The target is an EF-Tu-like domain from a protein of Gemmata obscuriglobus, and its partner here is a 92-residue helical minibinder. The site is a patch of β-strands, mixing hydrophobic and charged side chains, together with the loops around it.

Target sequence: MGEAVIGPCDQLPAGAELILTAEHVMRAKGTILVGRVECEVLRVGDRVVAVADRLICRGVAVAIERWMQTLDEVRRGDEVGVLVRGWADFPITPGTRLYRVPRPQDAEPGSESPDRVV

Starting binder: SEEEQREKDLKLIGIVIGPLLLAVKKGEADEEVLENFQDFVVGQFSEEPFKLFVKLLKEQVKKEDLTKEQVEKVENFIKEAKKKFKRKLAAQ

Here is the predicted structure of the unmutated complex.
């Protein structure tokens, strides 16, 4: 189940990056937020946070859909649906912002191309 | 504009069909889930994009490797969505 934190909506985890602002929301066995991707890349498995009213809801991007395709990753400019399990009881509505939260190692500067062999 | 809305409708149709069929394939498309999708597409689309949604969903079902029970579930979804849409039009 997703966790909610009561507090100001600007209390995002460090390094949070906006994925999309939901244009539509659909409820299934989870919540699907539909919008245009604003981050460089979003991948299935990325940790996500939605800011809904005064709540911060944590989850994981379980599936990503674009034009009848299920994708493992999508890029800036793609119009997609992002499925997150849970959040049934939270006020996820159009206008909700969805953020990618880096894993501890992803929060480090220097995520560069690994095109060198040591 | 009217063309911009048509493009948005088409993109949204594609974004709806995938999760709907995935829920059916996973056995997660219970009555509540199906009603949520029905209500969404009935509420979101005017008549032309709704008809296109139904057409494209039927076409996608033919391409998917679905069991007979799964196909019947989608066909019932379409039937119920059409019934709700007809009520919406009659209310105008």
């Amino acid at each position: 189940m997703g966790e909610a934190v009561i507090g100001p909506c600007d209390q995002l985890p460090a390094g949070a990056e906006l994925i999309l602002t939901a244009e539509h929301v659909m409820r299934a066995k989870g919540t699907i937020l539909v919008g245009r991707v604003e981050c460089e890349v979003l991948r299935v498995g990325d940790r996500v946070v939605a800011v809904a009213d005064r709540l911060i809801c944590r989850g994981v991007a379980v599936a990503i859909e674009r034009w009848m395709q299920t994708l493992d990753e999508v890029r800036r400019g793609d119009e997609v649906g992002v499925l997150v399990r849970g959040w049934a009881d939270f006020p996820i509505t159009p206008g909700t912002r969805l953020y990618r939260v880096p894993r501890p190692q992803d929060a480090e500067p220097g995520s560069e191309s690994p095109d060198r062999v040591v | 504009s009217e063309e911009e809305q048509r493009e948005k409708d088409l993109k949204l149709i594609g974004i709806v069909i995938g999760p709907l069929l995935l829920a059916v394939k996973k056995g997660e498309a219970d009555e509540e889930v199906l009603e949520n999708f029905q209500d969404f597409v009935v509420g979101q689309f005017s008549e032309e994009p709704f008809k296109l949604f139904v057409k494209l969903l039927k076409e996608q079902v033919k391409k998917e490797d679905l069991t007979k029970e799964q196909v019947e579930k989608v066909e019932n979804f379409i039937k119920e969505a059409k019934k709700k849409f007809k009520r919406k039009l009659a209310a105008q």

Helix 1 of the binder lies across the strands and reaches the loop holding the target's Trp67 and Met68, while helix 2 covers the target from His24 to Lys29. Every structure and binding outcome here is computed, not measured. Each design is built on, and compared with, the best design so far.

What is the predicted effect of Lys8→Glu on binding?

Result: Negative. The binder's Lys8, in helix 1, has no steady contact with the target, yet reversing its charge leaves the model without a reliable placement for the binder. The contacts do not explain why.

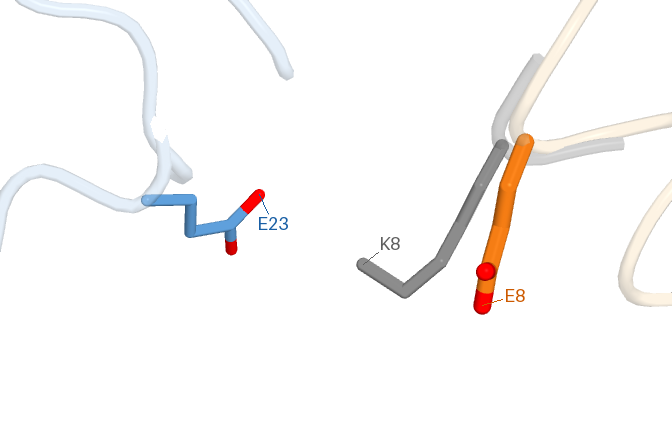
Lys8→Glu near the target's Glu23, with the old side chain gray, the new one orange and target residues blue. The close-ups each come from a single predicted structure, whose polar contacts are dashed; a bond that most other predictions lack is treated as absent in the text.

With Gly14→Asn, Gly18→Arg and Val33→Thr, would you expect a stronger or weaker binder?

Result: Much weaker, with no dependable pose. In the binder, Gly14 forms a backbone-to-backbone hydrogen bond with the target's Met68, Gly18 grazes its Glu65, and Val33 rests on its Ala28 and Lys29. Side chains replacing the glycines may crowd the interface, but the three changes cannot be separated.

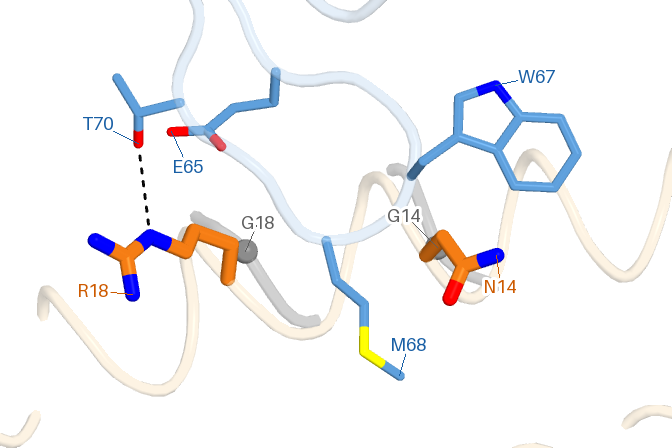
Gly14→Asn and Gly18→Arg with the target's Glu65, Trp67, Met68 and Thr70.

After Lys11→Tyr, Ile15→His and Val33→Gln, how well is the binder predicted to bind?

Result: Probably far less well than before, and its position becomes uncertain. Lys11 had leaned on the target's Glu79, and Ile15 on its Val34 and Val80. Putting polar groups at positions 15 and 33, both used for packing, is a plausible cause.

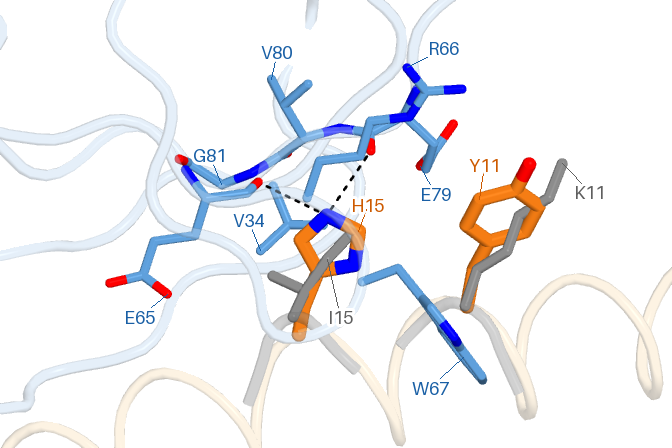
Ile15→His and Lys11→Tyr with target residues including Val34, Glu79 and Val80.

Does Lys26→Gln retain, exceed or fall short of the predicted binding of the best design so far?

Result: It retains it. Lys26, in helix 1, sits near the target's Arg85, positive beside positive, whereas neutral glutamine only brushes it. Any relief may be offset by the binder's Phe37 losing touch with the target's Met26. Lysine stays.

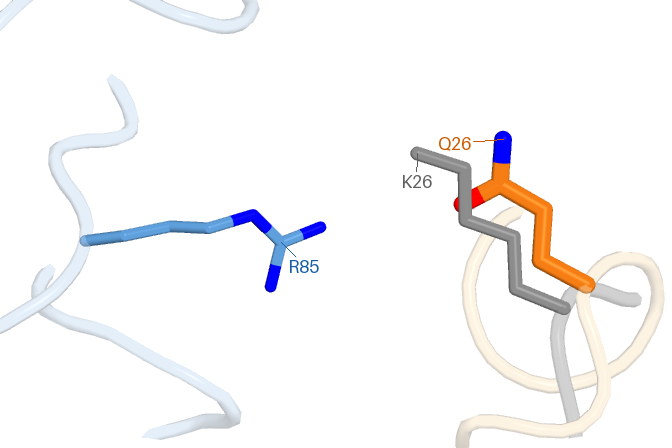
Lys26→Gln beside the target's Arg85.

What effect is Ile15→Met expected to have on binding?

Result: Positive. Methionine lies against the same target residues, Val34 and Val80, while the binder's Lys11 slips off Glu79. A flexible hydrophobic chain may fit more comfortably here, though the contacts alone do not show it. Met15 is carried forward.

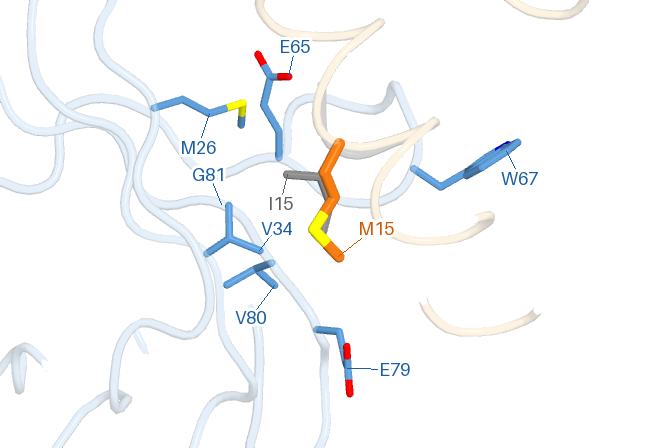
Ile15→Met with target residues including Val34 and Val80.

Do Leu10→Met, Phe37→Gly and Phe40→Val make a stronger or weaker binder in the model?

Result: Far weaker, and no convincing complex emerges. Leu10 had touched the target's Trp67, while the two helix 2 phenylalanines covered its His24, Met26 and Ala28. Removing both rings probably strips away hydrophobic cover, and glycine may loosen the helix, but no change is tested alone.

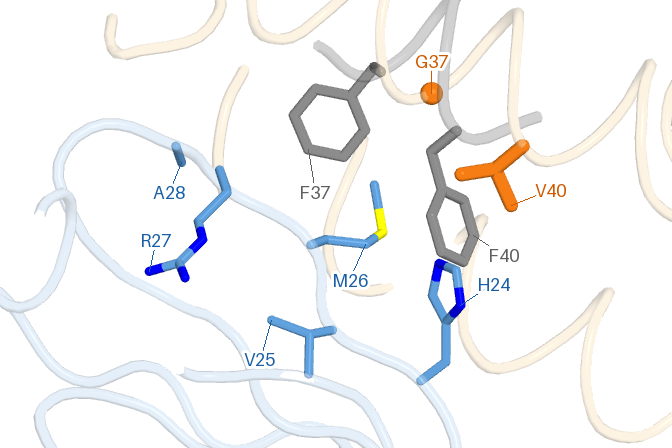
Phe37→Gly and Phe40→Val with the target's His24 through Ala28.

How well should the binder bind after Val16→Glu, Gly18→Ser and Glu28→Trp?

Result: Probably much less well, with no trustworthy pose. Val16 had packed against the target's Met26, Gly18 had skimmed its Glu65 and Met68, and Glu28, in a binder loop, had touched its Lys29 and formed a salt bridge with Arg85. Burying a charge, crowding position 18 or losing that bridge could each contribute.

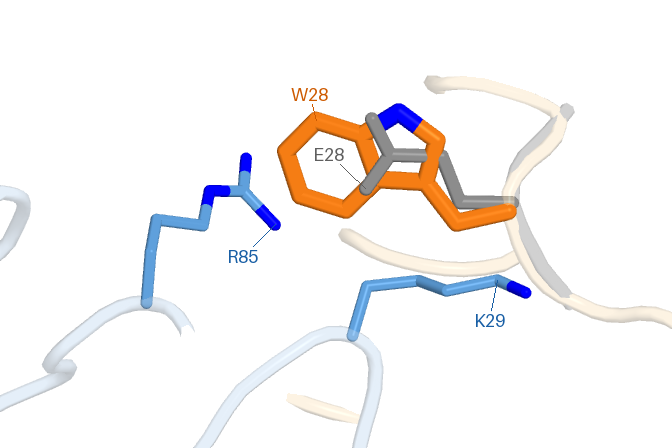
Glu28→Trp, laid onto the earlier design's pose, with the target's Lys29 and Arg85.

Is Asn36→Asp predicted to retain, exceed or fall short of the binding of the best design so far?

Result: It falls far short, and the binder cannot be placed with confidence. Asn36, in helix 2, rests on the target's Arg27 and hydrogen-bonds to its backbone. Aspartate has nearly the same shape but lacks the amide's hydrogen-bond donor, which may be what matters.

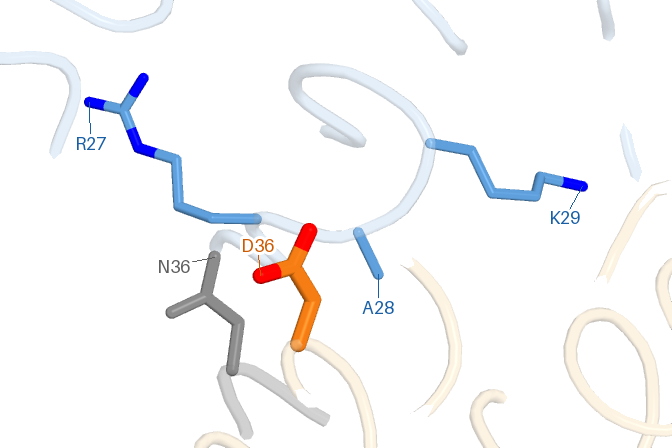
Asn36→Asp with the target's Arg27, Ala28 and Lys29.

What does Pro19→Phe do to predicted binding?

Result: Positive, and strongly so. Proline meets the target's Ile32 and Glu65; phenylalanine keeps both and extends to Gly81 and Leu83. The binder's Met15 also gains Glu65 and Gly81, and Lys11 returns to Glu79. The ring likely fills a hydrophobic hollow, and removing proline may steady helix 1. Phe19 joins Met15 in the best design so far.

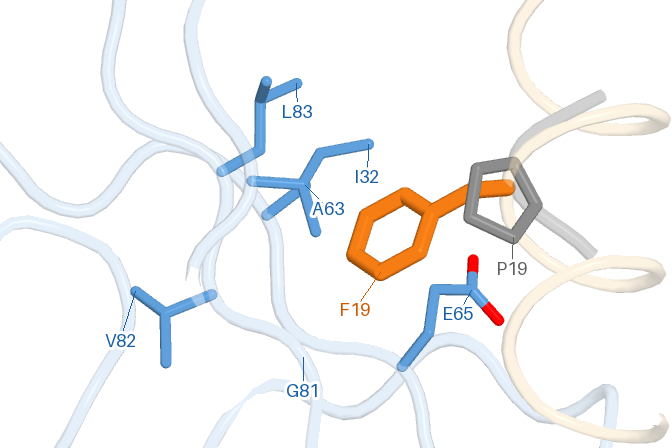
Pro19→Phe with target residues including Ile32, Glu65, Gly81 and Leu83.

Would you predict a stronger or weaker binder from Leu22→Ile?

Result: Weaker. Leu22, in helix 1, lightly touches the target's Ala63, Glu65 and Thr70, while isoleucine presses on Glu65. The binder's Met15 loses Glu65 and Gly81, and Lys11 approaches the target's like-charged Arg36. Branching next to the backbone may nudge the helix from its seat.

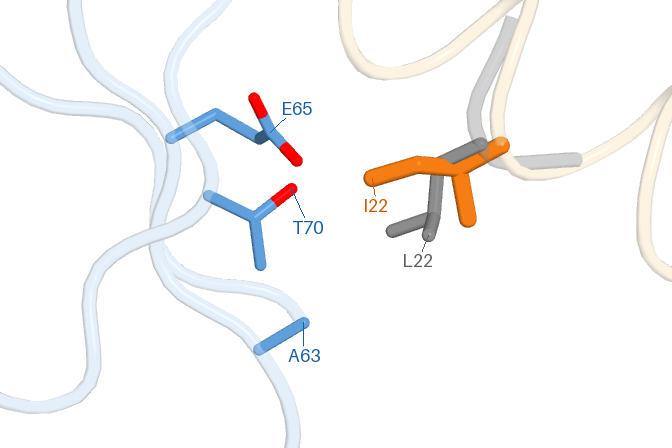
Leu22→Ile with the target's Ala63, Glu65 and Thr70.

After Gln60→Arg, how well does the modelled binder bind?

Result: Probably about as well as before. Both residues reach from helix 3 to the target's Met68, and arginine adds a hydrogen bond to its backbone. The binder's Phe19 also picks up Val82. Extra contacts need not add up to a gain, and the change is not kept.

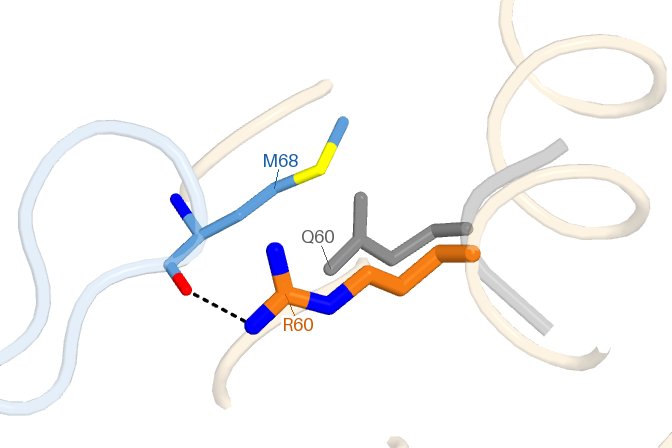
Gln60→Arg beside the target's Met68.

With Lys86→Ala, is binding expected to match, exceed or fall short of the best design so far?

Result: It matches it. Neither residue at this helix 4 position steadily contacts the target, which fits the lack of effect, although the binder's Leu10 gains contact with Trp67. Lysine remains.

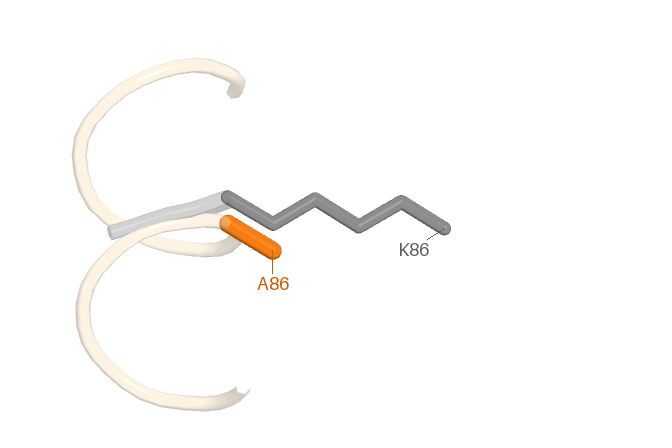
Lys86→Ala, with no target residue close enough to draw.

What is the computed effect of Gly14→Glu on binding?

Result: Negative. The backbone hydrogen bond to the target's Met68 survives, the new side chain lies against Trp67 and Met68, and the binder's Phe19 gains Val82. A carboxylate beside those hydrophobic residues may cost more than the packing returns, or the spot may simply be tight.

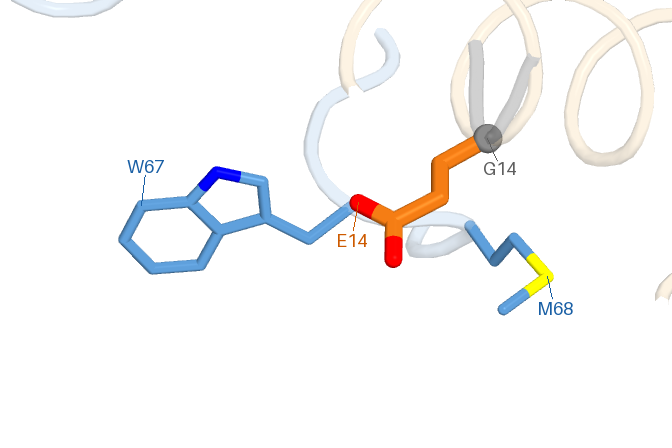
Gly14→Glu with the target's Trp67 and Met68.

If Asn36→Asp is made now, with Phe19 in place, is the predicted binder stronger or weaker?

Result: Much weaker. This time there is a pose to inspect: aspartate touches the target's Arg27 and Ala28 but makes no backbone hydrogen bond, and the binder's Met15 loses Glu65. That supports the inference that the neutral amide matters, even beside a positive arginine.

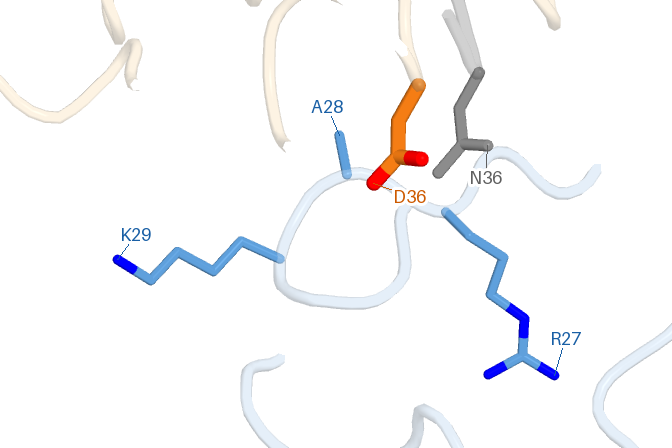
Asn36→Asp alongside the target's Arg27, Ala28 and Lys29.

After Met15→Ile, Gln44→Arg and Gln60→Arg together, how well is the binder expected to bind?

Result: Probably better than before. Ile15 keeps the target's Val34 and Val80, trading Glu65 and Gly81 for Glu79. Arg44, in helix 2, gives up glutamine's hydrogen bond to the target's His24, and Arg60 again bonds to the Met68 backbone. Elsewhere, Leu10 gains the target's Trp67, Phe19 gains Val82, and Lys11 nears Arg36. Arg60 alone was neutral and methionine earlier beat isoleucine, so context may matter, and no single change earns the credit. All three are carried forward.

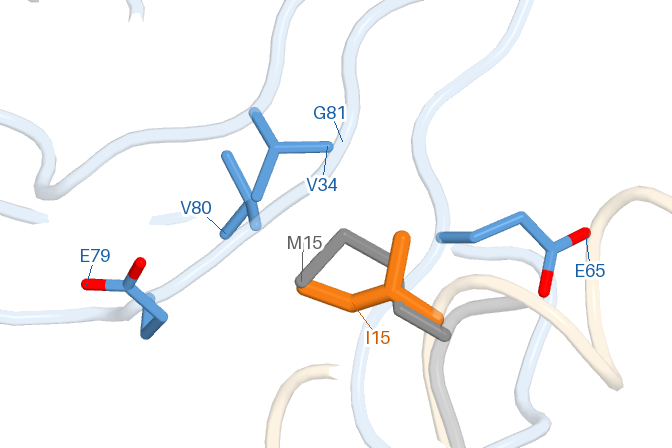
Met15→Ile with the target's Val34, Glu65, Glu79, Val80 and Gly81.

Do Lys11→Arg, Gly14→Tyr and Phe19→Tyr retain, exceed or fall short of the predicted binding of the best design so far?

Result: They fall far short. Arg11 forms a salt bridge with the target's Glu79 but stays near its Arg36. Tyr14 lies on Trp67 and Met68 without the backbone hydrogen bond. Tyr19 loses Val82 while hydrogen-bonding to the backbone of Ala63, Glu65, Gly81 and Leu83. The binder's Leu10, Ile15 and Leu56 lose the target's Trp67, Glu79 and Met68, respectively. Bulk at 14 or a buried hydroxyl at 19 may outweigh the new bonds.

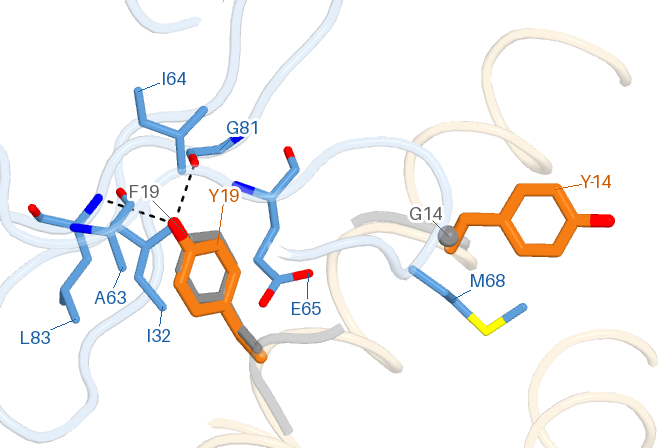
Phe19→Tyr and Gly14→Tyr with target residues including Ile32, Glu65, Met68 and Leu83.

The best design overall differs from the start by Pro19→Phe, Gln44→Arg and Gln60→Arg. It has a confidently modelled interface and is predicted to bind far better.

Final binder: SEEEQREKDLKLIGIVIGFLLLAVKKGEADEEVLENFQDFVVGRFSEEPFKLFVKLLKERVKKEDLTKEQVEKVENFIKEAKKKFKRKLAAQ

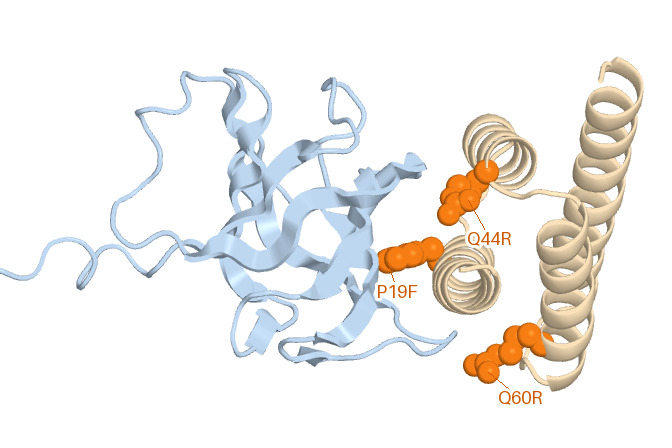
The final complex, with the target pale blue, the binder pale orange and side chains that differ from the start as orange spheres.

For this target, the predictions favor a hydrophobic face on binder helix 1: above all phenylalanine at 19, over the target's Ile32 and Leu83, with isoleucine or methionine at 15, over Val34 and Val80. They also favor glycine at 14, close to the Met68 backbone, leucine at 22, and asparagine at 36, though its hydrogen bond is not evident in the final model. Binder residues Val16, Gly18, Glu28, Val33, Phe37 and Phe40 seem worth keeping, on the weaker evidence of combined changes, while positions 26, 60 and 86 tolerate the substitutions tried. The predictions argue against acidic residues at 8, 14 and 36, and against trading close hydrophobic fit for extra polar contacts.